Mutating a minibinder against Hcp

The target is Hcp, the tube protein of the bacterial type VI secretion system.

Target sequence: MPNVIYMTIETADGDNLSEGASSEESIGAFFKSGHEDEIFVTGFEQKVSVPTDRLTGQVTGNRKHEYLQIRKLIDKSSPLLFQCLAEPKSLNCSLQFFRSADTGSDGQPVHYYSIDLEGAKVVSIITTSPDFLDPANDDISAYEEVRFTYSSITWNHETASSTAIDNWAGE

Starting binder: GLEEVEFVLRFDIDEPSMTEASADVMMAWLMVPDPKSLTTEEARAMARALDEANEEGRREAQQ

Co-folded model of the target and the binder:
């Protein structure tokens, strides 16, 4: 099993935006049993920066959480996330990272890392439908890139049992 | 003047570069209690280690 990421998204009011996102009806051939109510994430980028001063050679401030961006299939969640741009809602998101089983194990994928976001908001969605007349795109499906900001983030290394929390609400 | 050091964790299902090693480096950075305790060069070294872990994962996936 390759390295994969699945994501859940709920509004602060409890609406499940990822429900059915990876059902067979939603994503067809990419369907995998056990993750039907989770978004299949095909790409991920998280950017954190820290300010520095060249003259002093020192870090001068706290971490700045620039964004977390996913690439995903067009799925049942797509119109719901677009609505979050139109009518912003506070979201709770969880990304679950899986890798291939360890040698000598029972062959089950290992959930090794997770990222949980609180106070998240969708800030950008770019939907791409590759030009099918270009032969370089013959195997490329349409996709979305969704960018989030957040006010609180928790990182968990599930196999090492370590946790880091950062938040900056209203400061 | 003012500059930034950037830490970027990336994954692409077609060319996976994120590995447990790259997640470990990002976690080590995120567990620094006070980033202002670091020099710029220490922060850059951690950012380079993250980039190198991501790139090594990408090269291994291509074998």
């Amino acid at each position: 099993m390759p390295n994969v990421i699945y994501m859940t998204i709920e509004t602060a009011d409890g609406d499940n935006l990822s429900e059915g996102a990876s059902s067979e009806e939603s994503i067809g051939a990419f369907f995998k049993s056990g993750h039907e109510d989770e978004i299949f994430v095909t790409g991920f980028e998280q950017k954190v920066s820290v300010p520095t001063d060249r003259l002093t050679g020192q870090v001068t401030g706290n971490r700045k959480h620039e964004y977390l961006q996913i690439r995903k299939l067009i799925d049942k969640s797509s119109p719901l996330l677009f609505q979050c741009l139109a009518e912003p809602k506070s979201l709770n998101c969880s990304l679950q990272f899986f890798r291939s089983a360890d040698t000598g194990s029972d062959g089950q994928p290992v959930h090794y890392y997770s990222i949980d976001l609180e106070g998240a908001k969708v800030v950008s969605i770019i939907t791409t439908s590759p030009d099918f007349l270009d032969p370089a795109n013959d195997d490329i499906s349409a996709y979305e890139e969704v960018r989030f900001t957040y006010s609180s983030i928790t990182w968990n290394h599930e196999t090492a049992s370590s946790t880091a929390i950062d938040n900056w609400a209203g400061e | 003047g003012l500059e930034e050091v950037e830490f970027v964790l990336r994954f692409d299902i077609d060319e996976p570069s994120m590995t447990e090693a790259s997640a470990d480096v990002m976690m080590a950075w995120l567990m620094v209690p006070d980033p202002k305790s670091l020099t710029t060069e220490e922060a850059r070294a951690m950012a380079r280690a993250l980039d190198e872990a991501n790139e090594e994962g990408r090269r291994e996936a291509q074998q």

All structures and binding effects here are computed predictions, not experimental measurements.

1. Compared with the starting binder, Glu3Thr, Leu30Tyr, Val32Trp and Thr39Tyr produce much looser predicted binding. Originally, Glu3 forms a salt bridge with target Arg54, Leu30 rests on target Trp155, and the Val32 backbone hydrogen-bonds to target Arg63. The mutant cannot be placed reliably, so I can only suspect the lost charge or crowding by the new rings.

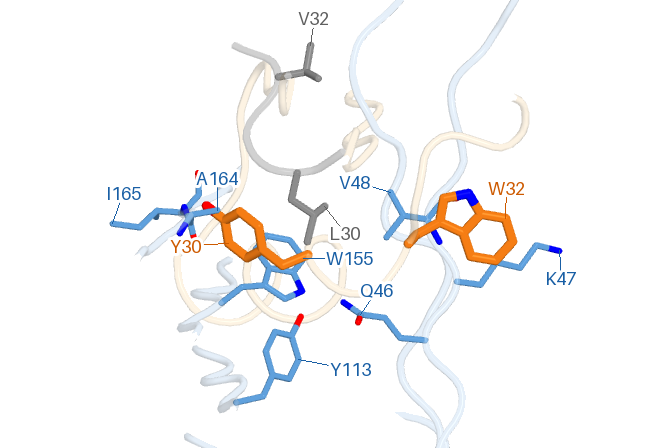
Leu30Tyr and Val32Trp overlaid on the earlier pose near target Trp155 and Ala164, with old side chains gray, new ones orange and target residues blue. In every panel, a dashed line is a polar contact in that particular model; some don't hold up in repeat predictions, and the text doesn't count them.

2. What Phe7Met, Arg10Trp, Trp29Arg and Leu38Ile do is sharply reduce predicted binding. No dependable pose emerges. In the incumbent, still the starting design, Phe7 and Leu38 bond through their backbones, Arg10 pairs with target Glu45, and Trp29 lies against target Val50 and Arg63. Arginine at 29 could bring like charges together.

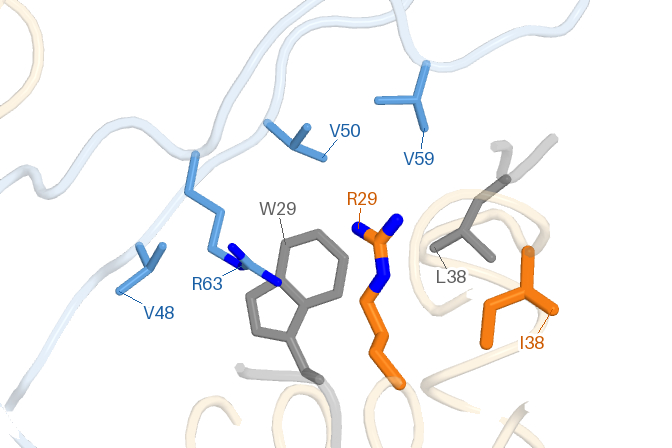
Trp29Arg and Leu38Ile overlaid on the earlier pose near target Val50, Val59 and Arg63.

3. Following Phe11Tyr, Pro16Gly, Lys36Arg and Thr39Ser, the binder is predicted to bind more strongly. Tyr11, on the binder's strand, keeps phenylalanine's packing and adds a hydrogen bond to the backbone of target Asn3, presumably through its hydroxyl. Arg36 still lies against target Thr60 and Gly61 but loses lysine's bond to Asn62, while binder positions 16 and 39 contribute little contact. The tyrosine is an attractive explanation, though untested alone. All four enter the incumbent.

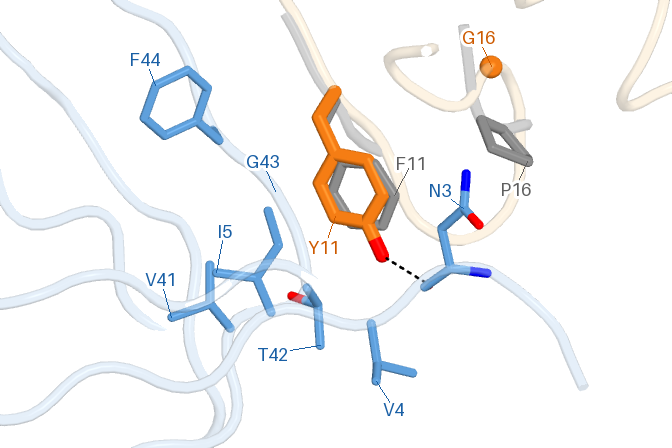
Phe11Tyr and Pro16Gly with target Asn3, Ile5, Thr42 and Phe44.

4. For the Val5Phe, Val8Tyr, Val32Asp and Arg36Val mutant, the modelled interface binds far worse. Its position on the target is uncertain. The incumbent's Val5 and Val8 belong to the strand running along target Val50, Lys47 and Glu45, where larger rings may fit poorly. Valine at 36 may also be too short to reach target Thr60 and Gly61.

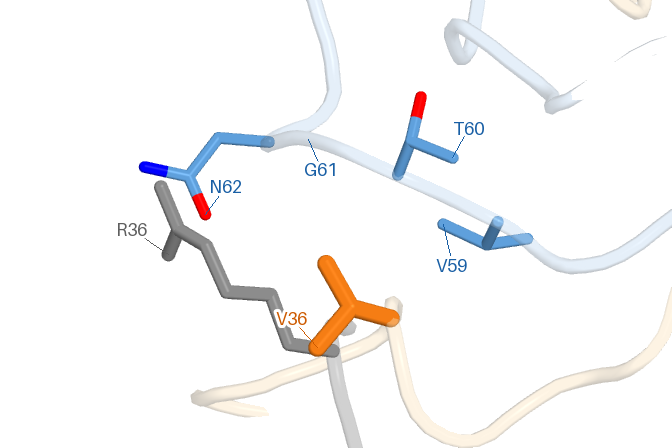
Arg36Val beside target Val59, Thr60, Gly61 and Asn62.

5. Against the incumbent, Leu9Arg, Arg10Leu and Met18Asn give much looser computed binding. Leu9 normally sits against target Phe44 and Trp155, and Met18 against target Phe97. Charged or polar replacements probably suit these aromatic surfaces badly. Arg10's salt bridge also goes, and without a trustworthy pose I cannot separate the effects.

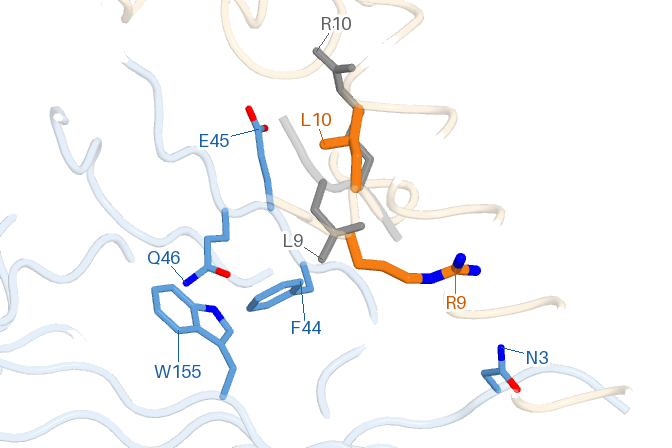
Leu9Arg and Arg10Leu near target Phe44, Glu45 and Trp155.

6. Gly1Leu, Glu4Pro, Val5Leu and Tyr11Val greatly reduce predicted binding. Leu1 gains contact with target Arg54, Leu5 packs on target Val50, and Pro4 removes a like charge near target Glu66. However, Val11 loses tyrosine's contacts with target Asn3, Thr42 and Gly43, and binder Leu38 loses its backbone bond to target Val59. The missing ring, or proline distorting the strand, may outweigh the gains.

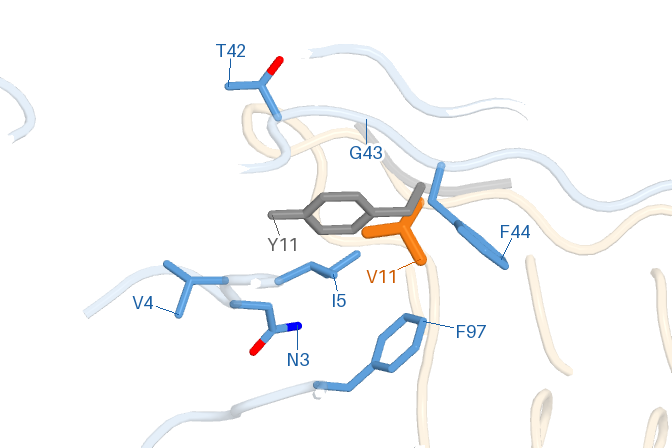
Tyr11Val among target Asn3, Ile5, Thr42 and Phe44.

7. With Glu3Ala, Asp24Val and Met31Gln, the binder is expected to bind much more weakly. Ala3 keeps the backbone bonds to target Thr52 but gives up the salt bridge and packing with Arg54, the clearest local loss. Binder Asp24 was only grazing the target, and Gln31 still meets target Ala164. Farther away, Leu9 loses contact with target Trp155.

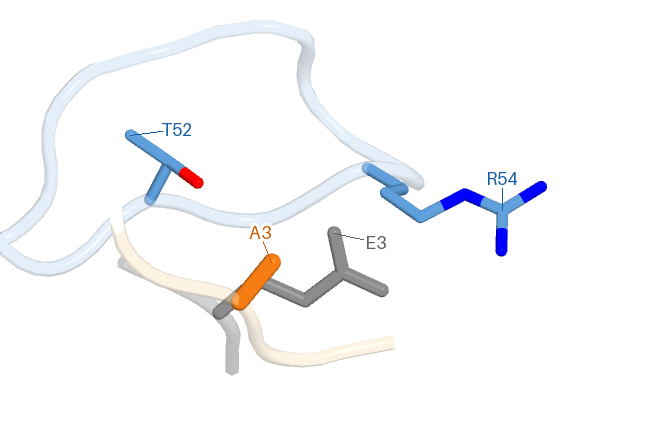
Glu3Ala beside target Thr52 and Arg54.

8. The Leu2Lys, Tyr11Leu, Met27Asp and Pro35Ala mutant has a far poorer predicted interface. There is no reliable structure to inspect. In the incumbent, helical Met27 spreads across target Tyr113, Trp155 and Ser162 through Ala164, a patch that a short, charged aspartate seems ill suited to cover. Losing Tyr11's ring or Pro35's fit against target Arg63 could add to the cost.

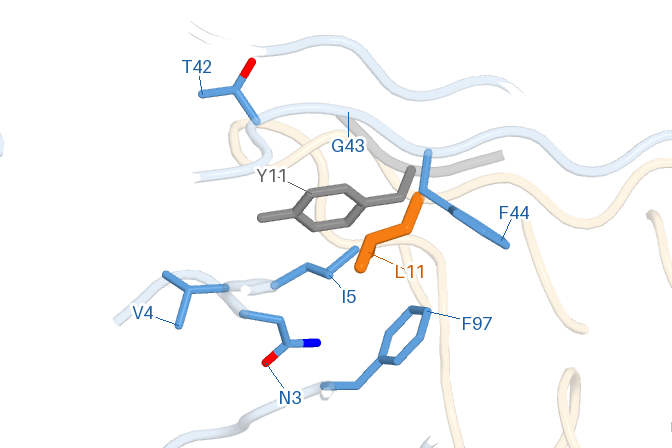
Tyr11Leu near target Asn3, Ile5 and Phe44.

9. Relative to the incumbent, Arg10Pro and Ala43Val produce tighter predicted binding. Val43, in the second helix, now packs against target Val59, which alanine hardly reached. Pro10 gives up the salt bridge to target Glu45, so that pairing appears dispensable. Proline may be tolerated because the backbone bonds here come from its neighbours, Leu9 and Tyr11. Either mutation could account for the gain, and both are kept.

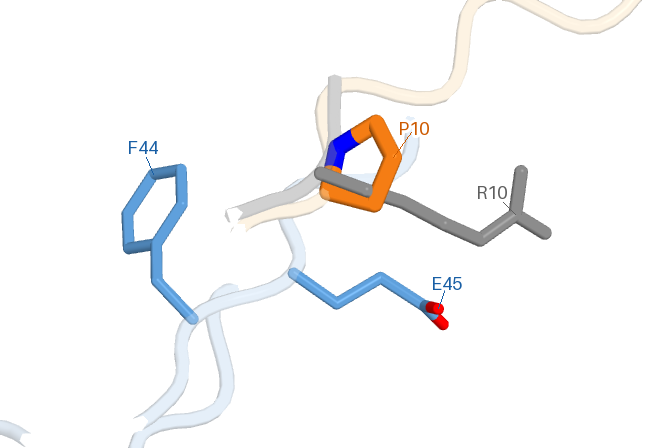
Arg10Pro beside target Phe44 and Glu45.

10. What Val25Leu and Met31Ser do is leave predicted binding about where it was. Neither residue at 25, in the first helix, makes lasting contact. Ser31 largely gives up methionine's packing on target Ala164, suggesting that this contact matters little. The incumbent stays.

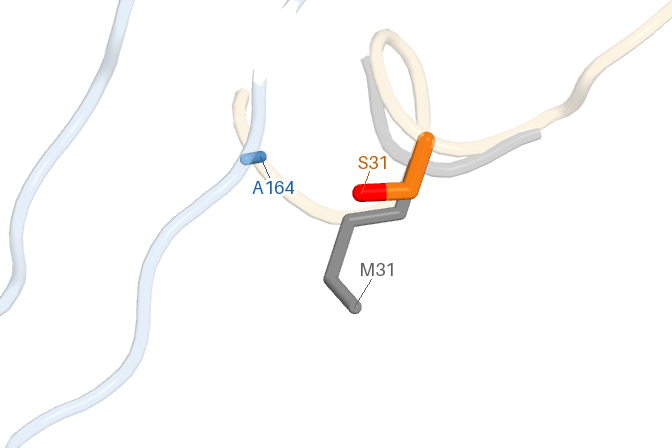
Met31Ser beside target Ala164.

11. After Leu2Phe and Tyr11Glu, the binder is predicted to bind far more weakly. The mutant finds no convincing pose. Leu2 had touched target Asp53, while Tyr11 lay against target Ile5 and Phe44. Glutamate would put a charge on that hydrophobic surface, making it my main suspect.

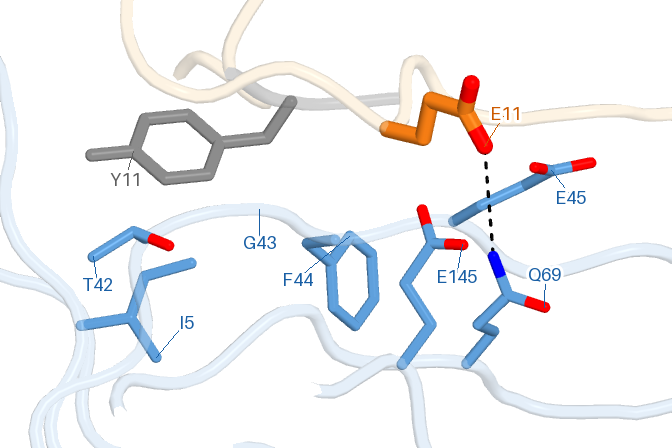
Tyr11Glu with target Ile5, Phe44, Glu45 and Glu145.

12. For Leu2Lys, Glu6Arg, Met18Val and Leu30Gln, the computed interface binds much worse. The pose is unresolved, but the old contacts suggest reasons. Glu6 pairs with target Lys47, which arginine would tend to repel. Met18 and Leu30 both touch target Trp155, and a shorter valine and a polar glutamine probably cover it less well.

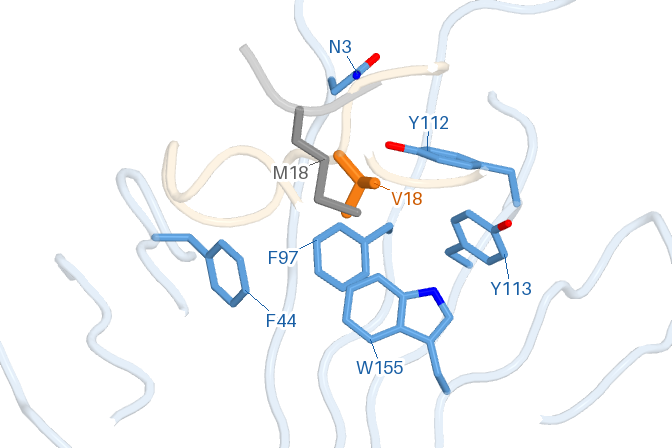
Met18Val overlaid on the earlier pose near target Phe44, Phe97 and Trp155.

13. Val5Met, Leu9Ser and Leu30Val yield much looser predicted binding than the incumbent. Val5 had bonded to target Val50 through its backbone, and both leucines had packed on target Trp155. Shrinking them together plausibly leaves that ring poorly covered, though no credible pose is available to check.

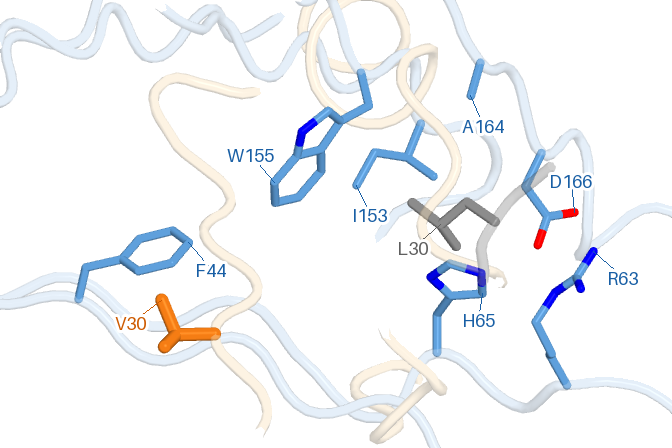
Leu30Val overlaid on the earlier pose near target Arg63, His65 and Trp155.

14. Leu30Gly and Pro35Tyr sharply reduce modelled binding. This mutant cannot be positioned with confidence. Glycine removes the side chain that met target Trp155 and may loosen the helix, while tyrosine may be too large for the spot Pro35 occupies against target Val50, Asn62 and Arg63.

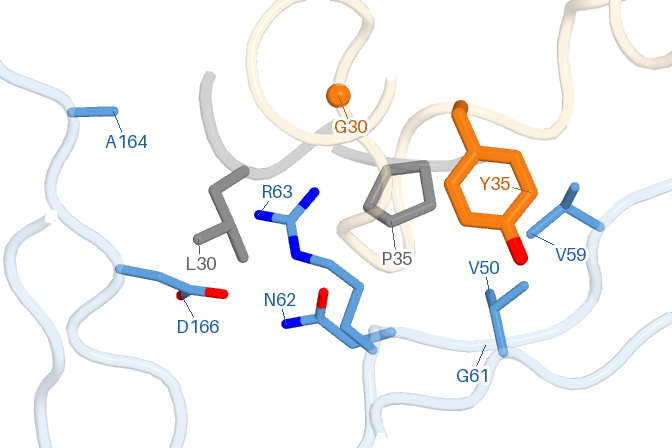
Pro35Tyr and Leu30Gly overlaid on the earlier pose near target Val50, Asn62 and Arg63.

15. Following Asp14Asn, Ser17Gly and Val25Leu, the binder is expected to bind more strongly. None of these positions touches the target steadily, before or after. Elsewhere, Val8 regains contact with target Lys47 and Tyr11 loses some packing, so the contacts do not explain the gain. Val25Leu was part of the neutral mutant 10, which tentatively points to the loop changes at 14 and 17. All three are carried forward.

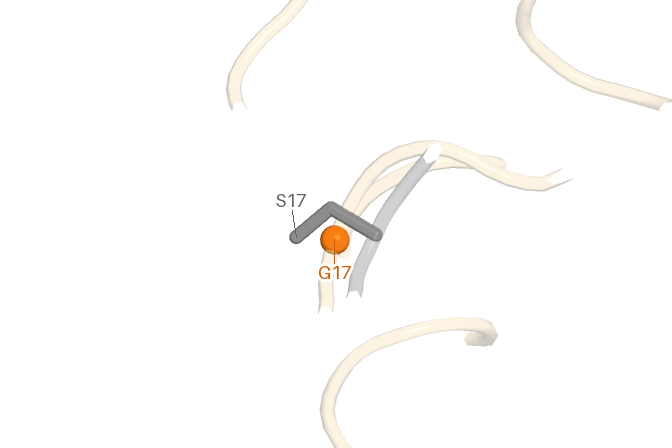
Ser17Gly, with no target residue near enough to be drawn.

16. The Val5Pro, Glu20Gln and Arg36Gln mutant has an interface predicted to bind far worse. Its placement is unreliable. Proline lacks the amide hydrogen that Val5 can offer when pairing with target Val50, Gln20 cannot keep the salt bridge to target Arg99, and Gln36 may cover target Val59 through Gly61 less well than arginine.

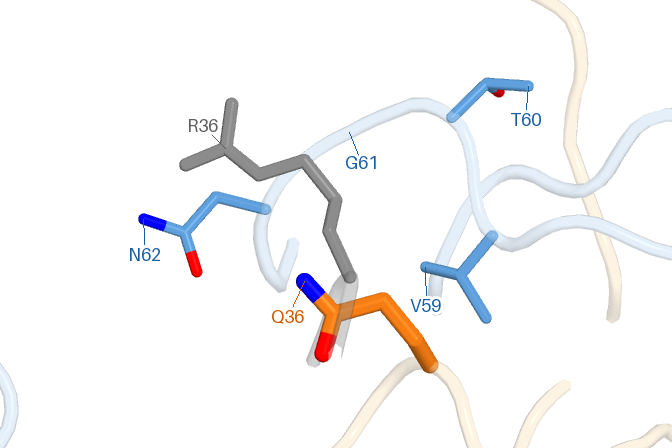
Arg36Gln overlaid on the earlier pose beside target Val59, Thr60 and Gly61.

The best design is mutant 15, which includes the mutations from 3 and 9. It has a confidently modelled interface and is predicted to bind far better than the starting binder.

Final binder: GLEEVEFVLPYDINEGGMTEASADLMMAWLMVPDPRSLSTEEVRAMARALDEANEEGRREAQQ

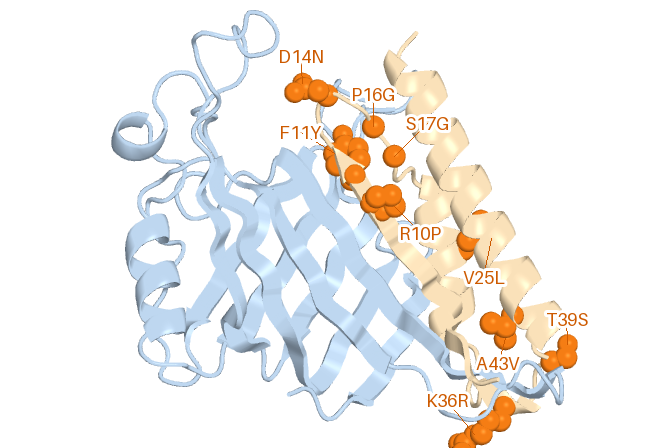
The final complex, with the target pale blue, the binder pale orange and side chains that differ from the start as orange spheres.

Since the mutations came in groups, the preferences at single positions are inferences. The predictions favor a binder strand whose odd-numbered residues, from 3 to 13, pair backbone to backbone with the target from Thr52 back to Thr42. They favor an aromatic residue at binder position 11, tyrosine in the best design, and sizeable hydrophobic side chains at Leu9, Met18, Met27 and Leu30 to cover target Phe44, Phe97, Tyr113 and Trp155. Acidic residues at binder positions 3, 6, 12 and 20 complement target Arg54, Lys47, Arg71 and Arg99. Along the target's Val59 to Arg63 segment, the models favor the binder's Trp29, compact Pro35, a long basic side chain at 36 and valine at 43.

They disfavor putting charge on the aromatic patch, shortening the side chains that cover it, removing the acids at 3, 6 and 20, and placing proline where the strand must donate a hydrogen bond. Binder positions 10, 25 and 31 appear more forgiving.